# Exploring a nanobody's interface with a DUF35 protein

The target is a DUF35 domain-containing protein from Pyrobaculum, or possibly one domain of it. The site is mostly helical, with a hydrophobic patch bordered by polar and charged side chains.

Target sequence: MFILVARCTKCGSEFELSESCPNGHPPPYALRVKLRDCEVRDFERFALLPSFVQQLVLTSIEVGEAEGQLLPILLRLRDYGVVVCN

Starting nanobody: QVQLVESGGGLVQPGGSLRLSCVASGFTFSSDIFIYVGWFRQAPGKEREGLSLIFNGPRGTTSYSDSVKGRFTISRDNAKNTVYLQMNSLKPEDTAVYYCVAHISDYLEDGNYWGQGTQVTVSS

Structure prediction before any mutation:
Amino acid sequence: MFILVARCTKCGSEFELSESCPNGHPPPYALRVKLRDCEVRDFERFALLPSFVQQLVLTSIEVGEAEGQLLPILLRLRDYGVVVCN
Amino acid sequence: QVQLVESGGGLVQPGGSLRLSCVASGFTFSSDIFIYVGWFRQAPGKEREGLSLIFNGPRGTTSYSDSVKGRFTISRDNAKNTVYLQMNSLKPEDTAVYYCVAHISDYLEDGNYWGQGTQVTVSS
């Protein structure tokens, strides 16, 4: 599952995109993607990605989190069945 | 330069077990240039199938294909520069040549390095 959250750059609190920092810090906030129970499923297609993409995806799966900029790639990989999340 | 050598294949009865080994030379599994090691197989007349990988991250995250999940376990031993595939509950459809693959990336090299393969035959 890919979940988007906001992260306050001053205190590190995470909250829904429509909300503000609970400690009163103003925007801008960092966009983060949360990954839960994700794994690579189609290794053949995965291996064809550029190496930096392969590394970013595996790091994101291991950490459970990615920068918001990676979301379009993660969504495409999920939609094609290359990455599966429960 | 980078070389992977598989071993541990053989003939086994259905329901049996084998442990494959993949020994690396030309890089170490403790090195930062290695991204992951995976296991693939190819049966006669079929396309190559990816089975598992182990990521070179702090947690050593692993992934498995649906065809082997719950039966196969990937692991590594950095002291021996070796990755293993423990294969349990083997079935005739597991008959194939098994390859280990290392994905390495640095400023000069970027790609997959394949072993020669080891034959696994599951037959009564």

Every structure and binding effect described here is predicted by computation, not measured. Numbering runs sequentially along each chain, not by an antibody scheme, and residues belong to the nanobody unless marked as the target's. Each candidate is built from and compared with the reference, the best design so far.

## 1. Tyr36Val, Pro58Thr and Gly60Tyr

Tyr36 in CDR1 lies against target Phe46 and Leu58 and hydrogen-bonds to target Gln54. In CDR2, Pro58 grazes target Glu62, which Gly60's backbone hydrogen-bonds. What happens when all three change?

The calculation strongly disfavors this candidate and finds no reliable pose. Losing the aromatic ring or the flexible glycine could be responsible.

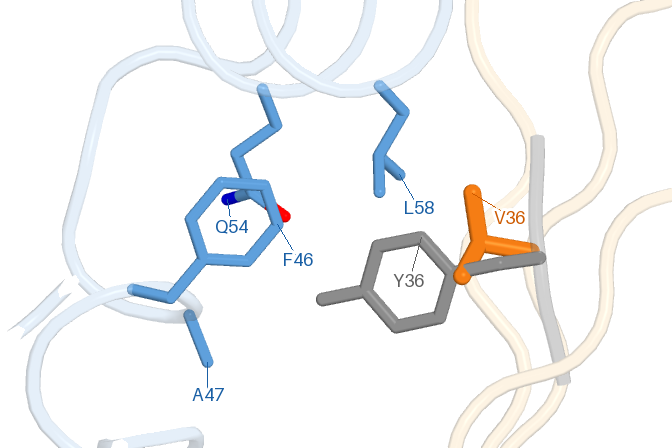
Tyr36Val overlaid on the reference pose, with the old side chain gray, the new one orange, and target Phe46, Ala47, Gln54 and Leu58 blue. Only one of the repeated predictions is pictured each time, with dashes for its possible hydrogen bonds; the description keeps to bonds found in a majority of the models.

## 2. Arg59Lys and Thr61Arg

Both original CDR2 residues touch and hydrogen-bond to target Glu62. Does more positive charge suit that acidic neighbor?

The pair is disfavored, and its placement is uncertain. Hydrogen-bond geometry may matter more here than charge.

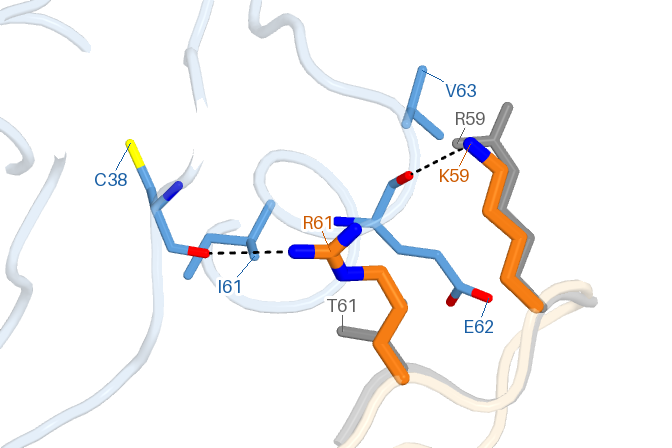
Arg59Lys and Thr61Arg near target Ile61, Glu62 and Val63.

## 3. His103Lys and Asn112Leu

In CDR3, His103 touches and hydrogen-bonds to target Ser51, while Asn112 scarcely reaches target Ala47. How do lysine and leucine compare?

The calculation favors them, and both enter the reference. Lys103 preserves the histidine's contacts, and Leu112 settles against target Ala47. That nonpolar contact is a plausible gain, though neither substitution is tested alone.

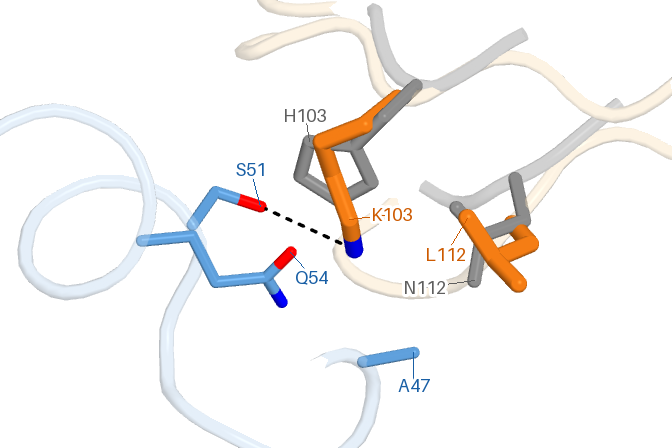
His103Lys and Asn112Leu with target Ala47, Ser51 and Gln54.

## 4. Ile35Leu and Leu53Val

Ile35 in CDR1 now rests on target Ser51 and Gln55, and Leu53 in CDR2 on target Phe43. What do two conservative substitutions do?

They are heavily disfavored, leaving no dependable pose. Valine may be too short to reach the target's ring, and leucine's different branching may add to the cost.

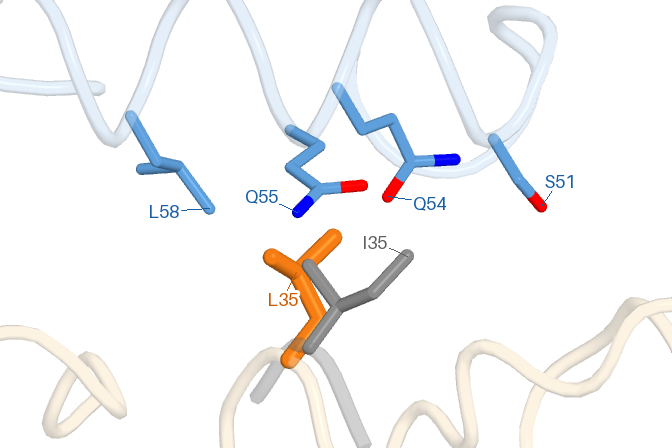
Ile35Leu beside target Ser51, Gln54, Gln55 and Leu58.

## 5. Leu53Met and Gly57Asn

Leu53 meets target Phe43, and Gly57 in CDR2 brushes target Glu62. What if they become a flexible methionine and a polar asparagine?

This candidate is disfavored by a wide margin and cannot be placed reliably. Hydrophobicity alone may not replace leucine's shape, or the loop may need its glycine.

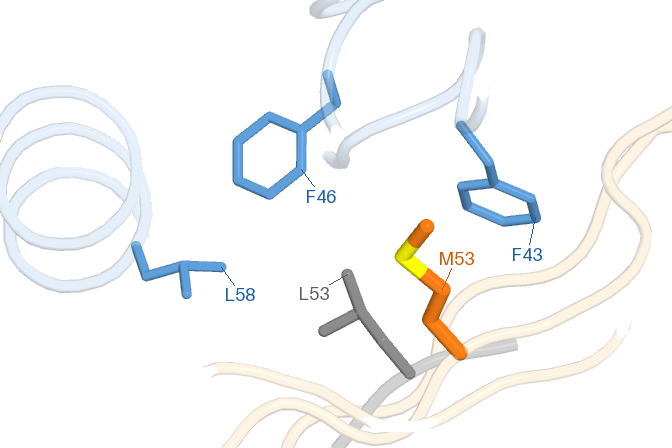
Leu53Met near target Phe43, Phe46 and Leu58.

## 6. Leu53Arg and Gly60Arg

Can arginines take over Leu53's contact with target Phe43 and Gly60's backbone hydrogen bond to target Glu62?

The calculation strongly disfavors the pair, with no trustworthy pose. Burying a charge in the hydrophobic patch is a likely penalty.

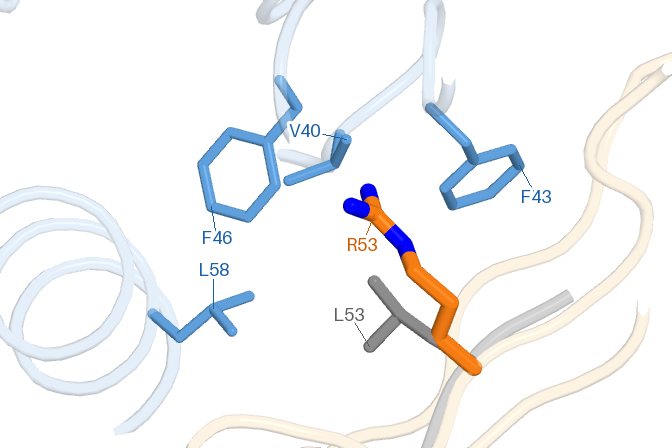
Leu53Arg overlaid on the reference pose, with target Val40, Phe43, Phe46 and Leu58.

## 7. Ser105Phe, Asp106Gly and Tyr107Pro

Ser105 only grazes target Ser51, and Asp106 and Tyr107 make no lasting contact. How does this stretch of CDR3 respond to replacement?

The combination is disfavored. Phe105 reaches target Ser51, Gln54, Gln55 and Leu58, and Phe34 replaces Ile35 against target Gln55. However, Arg59 and Thr61 each lose a contact with target Glu62, suggesting that local gains come at a cost elsewhere.

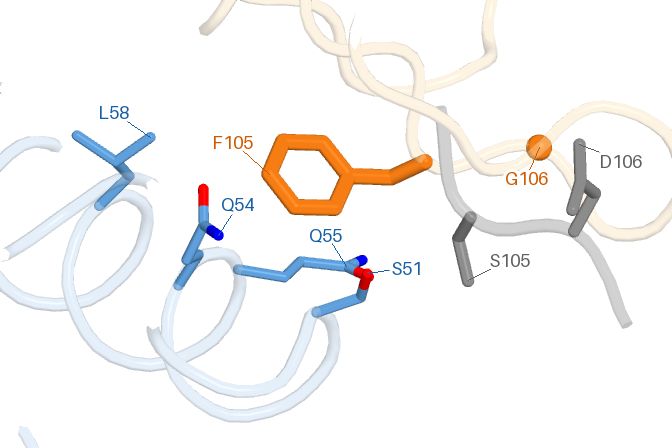
Ser105Phe and Asp106Gly with target Ser51, Gln54, Gln55 and Leu58.

## 8. Leu53Phe and Pro58Tyr

Leu53 leans on target Phe43, while Pro58 lightly touches target Glu62. Is there room for two aromatic rings?

They are strongly disfavored, and the pose is unresolved. Crowding at position 53 or loss of proline's rigidity could explain it.

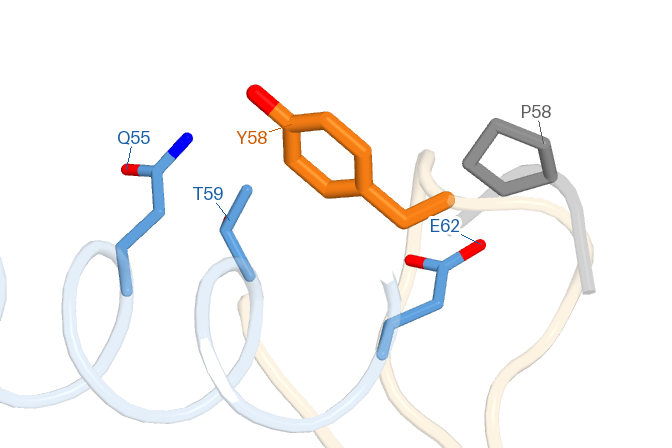
Pro58Tyr near target Gln55, Thr59 and Glu62.

## 9. Tyr36Thr and Lys103Ile

Tyr36 spans target Phe46, Gln54 and Leu58, and Lys103 hydrogen-bonds to target Ser51. Do shorter, branched side chains suit these positions?

The calculation heavily disfavors them and settles on no pose. Threonine probably cannot cover the ring's surface, and isoleucine's side chain cannot hydrogen-bond.

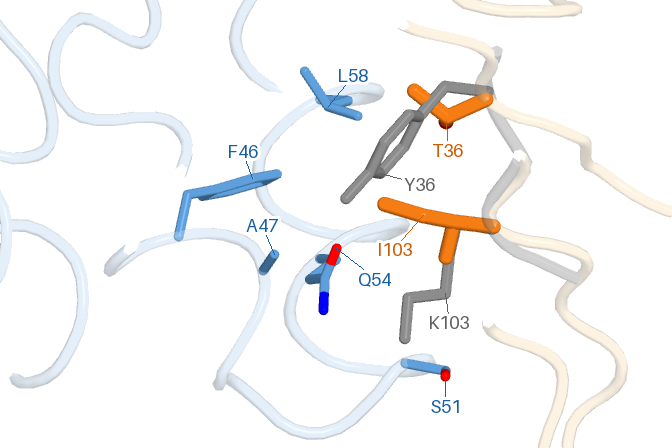
Tyr36Thr and Lys103Ile overlaid on the reference pose, with target Phe46, Ser51, Gln54 and Leu58.

## 10. Tyr36Thr and Lys103Tyr

What if threonine again replaces the ring against target Phe46 and Leu58, but tyrosine replaces the lysine at target Ser51?

This too is strongly disfavored, without a reliable placement. The shared Tyr36Thr is a natural suspect, although both candidates also lose Lys103.

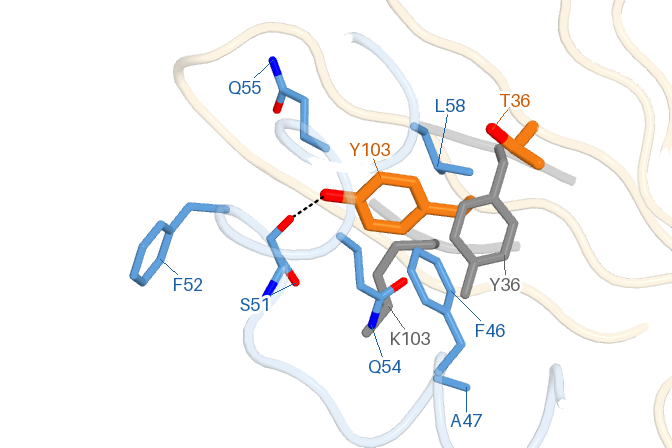
Tyr36Thr and Lys103Tyr with target Phe46, Ser51, Gln54 and Leu58.

## 11. Thr61Arg and Lys103Val

Thr61 hydrogen-bonds to target Glu62, and Lys103 to target Ser51. What comes of moving a positive charge from CDR3 to CDR2?

The move is greatly disfavored, and no convincing complex emerges. It may disrupt two separate polar contacts at once.

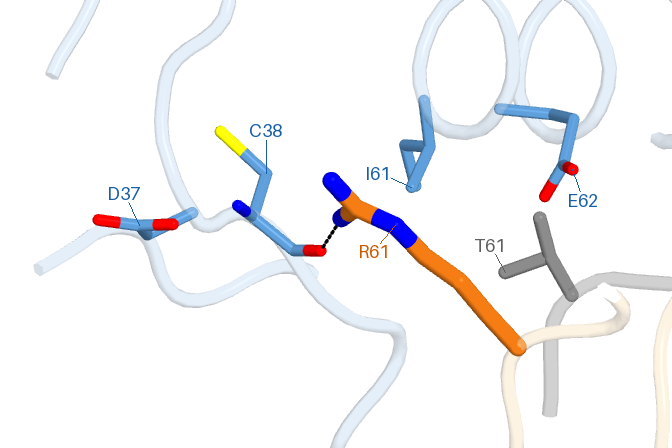
Thr61Arg near target Asp37, Cys38, Ile61 and Glu62.

## 12. Thr61Trp, Ser105Leu and Asp110Ala

Thr61 engages target Glu62, while in CDR3 Ser105 skims target Ser51 and Asp110 hydrogen-bonds to it. How does a more hydrophobic surface fare?

The calculation strongly disfavors it, leaving the pose in doubt. Lost hydrogen bonds and tryptophan's bulk are plausible causes.

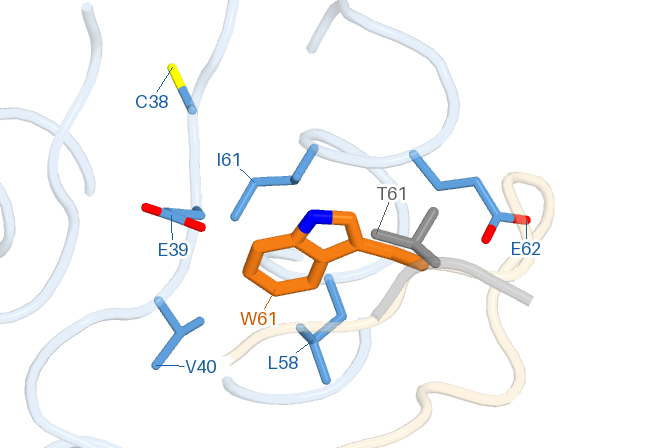
Thr61Trp overlaid on the reference pose, with target Val40, Leu58, Ile61 and Glu62.

## 13. Arg59Gly, Thr61Gly and Lys103Tyr

Arg59 and Thr61 hold target Glu62 partly through their backbones, and Lys103 meets target Ser51. Can two glycines and a tyrosine serve instead?

They are disfavored by a large margin, with no clear pose. Glycine retains the backbone groups but may leave CDR2 too mobile, and Lys103Tyr may also contribute.

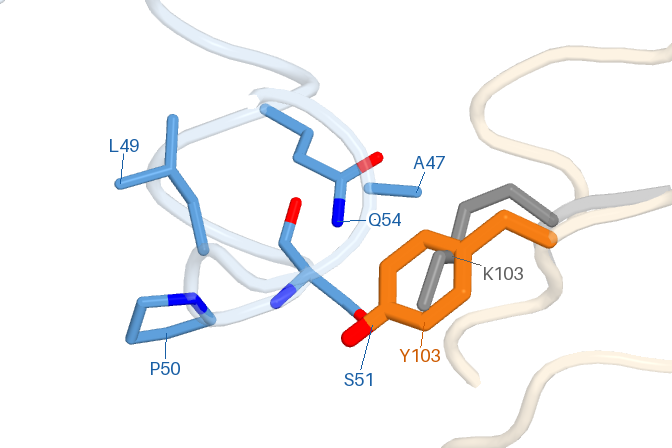
Lys103Tyr overlaid on the reference pose, with target Ala47, Ser51 and Gln54.

## 14. Ile35Leu and Ser105Gly

Ile35 contacts target Ser51 and Gln55, and Ser105 just reaches target Ser51. What follows from reshaping one side chain and removing the other?

The calculation disfavors the pair. Leu35 lies against target Gln54, Gln55 and Leu58, while Gly105 has no persistent contact. Reduced coverage of target Ser51 may be the cost.

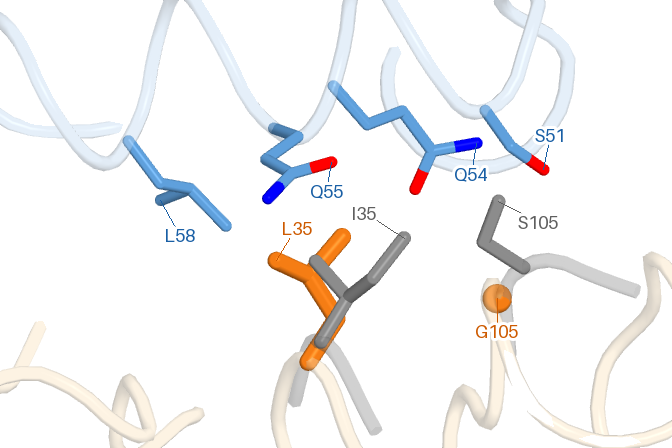
Ile35Leu and Ser105Gly with target Ser51, Gln54, Gln55 and Leu58.

## 15. Phe55Ser, Ile104Leu and Asp106Ser

Phe55 in CDR2 covers target Leu58, Thr59 and Glu62, whereas Ile104 and Asp106 in CDR3 have no steady partner on the target. What does replacing them do?

The candidate is strongly disfavored, its placement uncertain. Losing the ring is the likeliest reason, since serine offers little nonpolar surface.

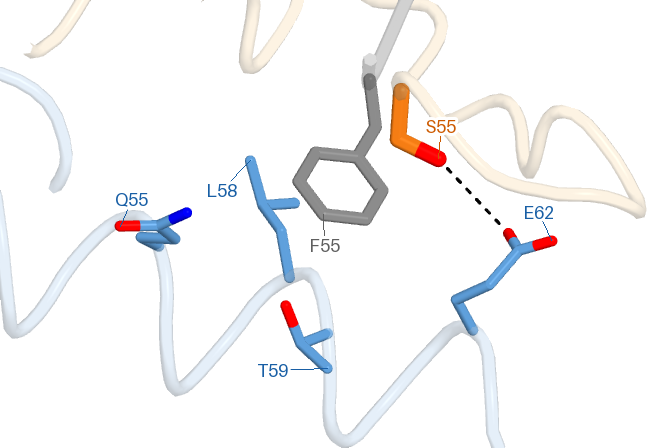
Phe55Ser near target Gln55, Leu58, Thr59 and Glu62.

## 16. Val37Ala, Ile104Leu and Ser105Phe

Val37 in CDR1 and Ile104 make no lasting target contact, and Ser105 grazes target Ser51. How does phenylalanine fare in this company?

The calculation favors the trio, which joins the reference. Phe105 rests on target Ser51, Phe52 and Gln55, Leu104 brushes target Ser51, and Leu53 gains contact with target Val40. Ala37 still has no steady contact. The accompanying substitutions may help seat the ring differently than in candidate 7.

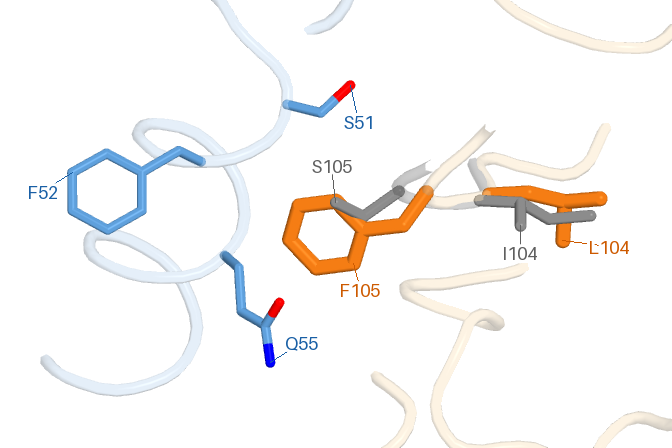
Ile104Leu and Ser105Phe with target Ser51, Phe52 and Gln55.

## 17. Ile35Lys and Tyr36Phe

Ile35 touches target Ser51 and Gln55, and Tyr36 hydrogen-bonds to target Gln54. What is the effect of adding a charge and removing a hydroxyl?

This pair is disfavored. Phe36 keeps the ring contacts without the hydrogen bond, and Lys35 hardly reaches target Gln55. Lys103 gains a bond to target Gln54 and Leu53 reaches target Phe46, but CDR2 loses packing against target Leu58, Thr59 and Glu62. The losses apparently outweigh the gains.

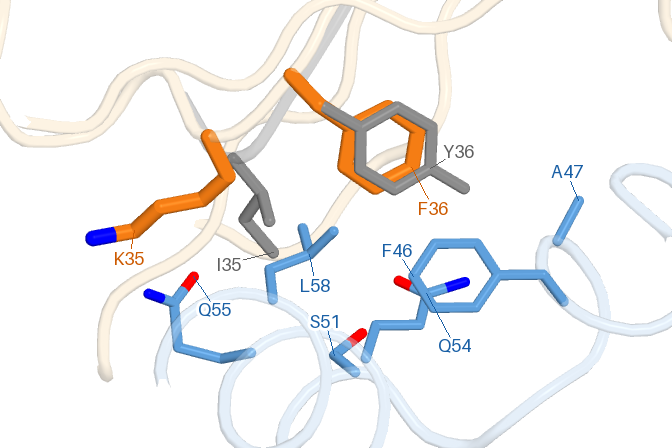
Ile35Lys and Tyr36Phe with target Phe46, Ser51, Gln54, Gln55 and Leu58.

## 18. Asp106Gly and Tyr107Pro

Neither Asp106 nor Tyr107 touches the target consistently. What do these substitutions from candidate 7 do in the present reference?

They are favored by the calculation and carried forward. Neither new residue makes a steady contact, so contacts do not explain the gain. Glycine and proline may support a useful turn in CDR3.

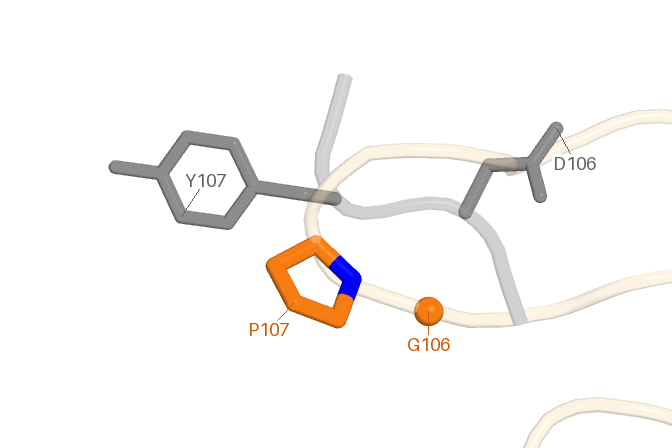
Asp106Gly and Tyr107Pro, with the previous binder overlaid on the new pose and no target residue close enough to draw.

## What this target wants

Candidate 18 is the best design overall, strongly favored over the start and with a confidently predicted interface. It carries Val37Ala, His103Lys, Ile104Leu, Ser105Phe, Asp106Gly, Tyr107Pro and Asn112Leu.

Final nanobody: QVQLVESGGGLVQPGGSLRLSCVASGFTFSSDIFIYAGWFRQAPGKEREGLSLIFNGPRGTTSYSDSVKGRFTISRDNAKNTVYLQMNSLKPEDTAVYYCVAKLFGPLEDGLYWGQGTQVTVSS

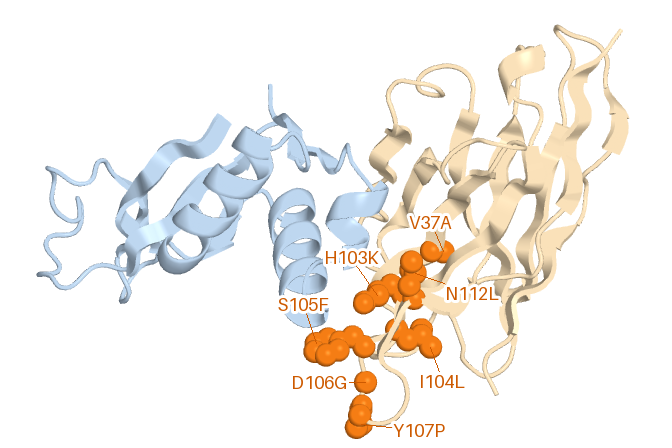
The final complex, with the target pale blue, the binder pale orange and side chains that differ from the start as orange spheres.

The predictions favor aromatic rings at Tyr36 and Phe55, with a medium-sized aliphatic Leu53, covering target Val40, Phe43, Phe46 and Leu58. Around this patch, they favor Ile35 against target Gln55 and precise hydrogen bonds: Tyr36 to target Gln54, Arg59, Gly60 and Thr61 to target Glu62, and Lys103 and Asp110 to target Ser51. The framework adds untested contacts, including Phe40 on target Phe43 and salt bridges from Asp66 and Lys69 to target Arg41 and Glu39, respectively.

Most favored substitutions lie in CDR3, where context matters: Phe105, Gly106 and Pro107 are disfavored as a group, yet belong to the best design alongside Ala37 and Leu104. Since substitutions always come in combinations, individual roles remain inferences. On that evidence, the predictions favor reshaping CDR3 while avoiding small replacements for the central rings, changes at Leu53, and bulky additions facing target Glu62.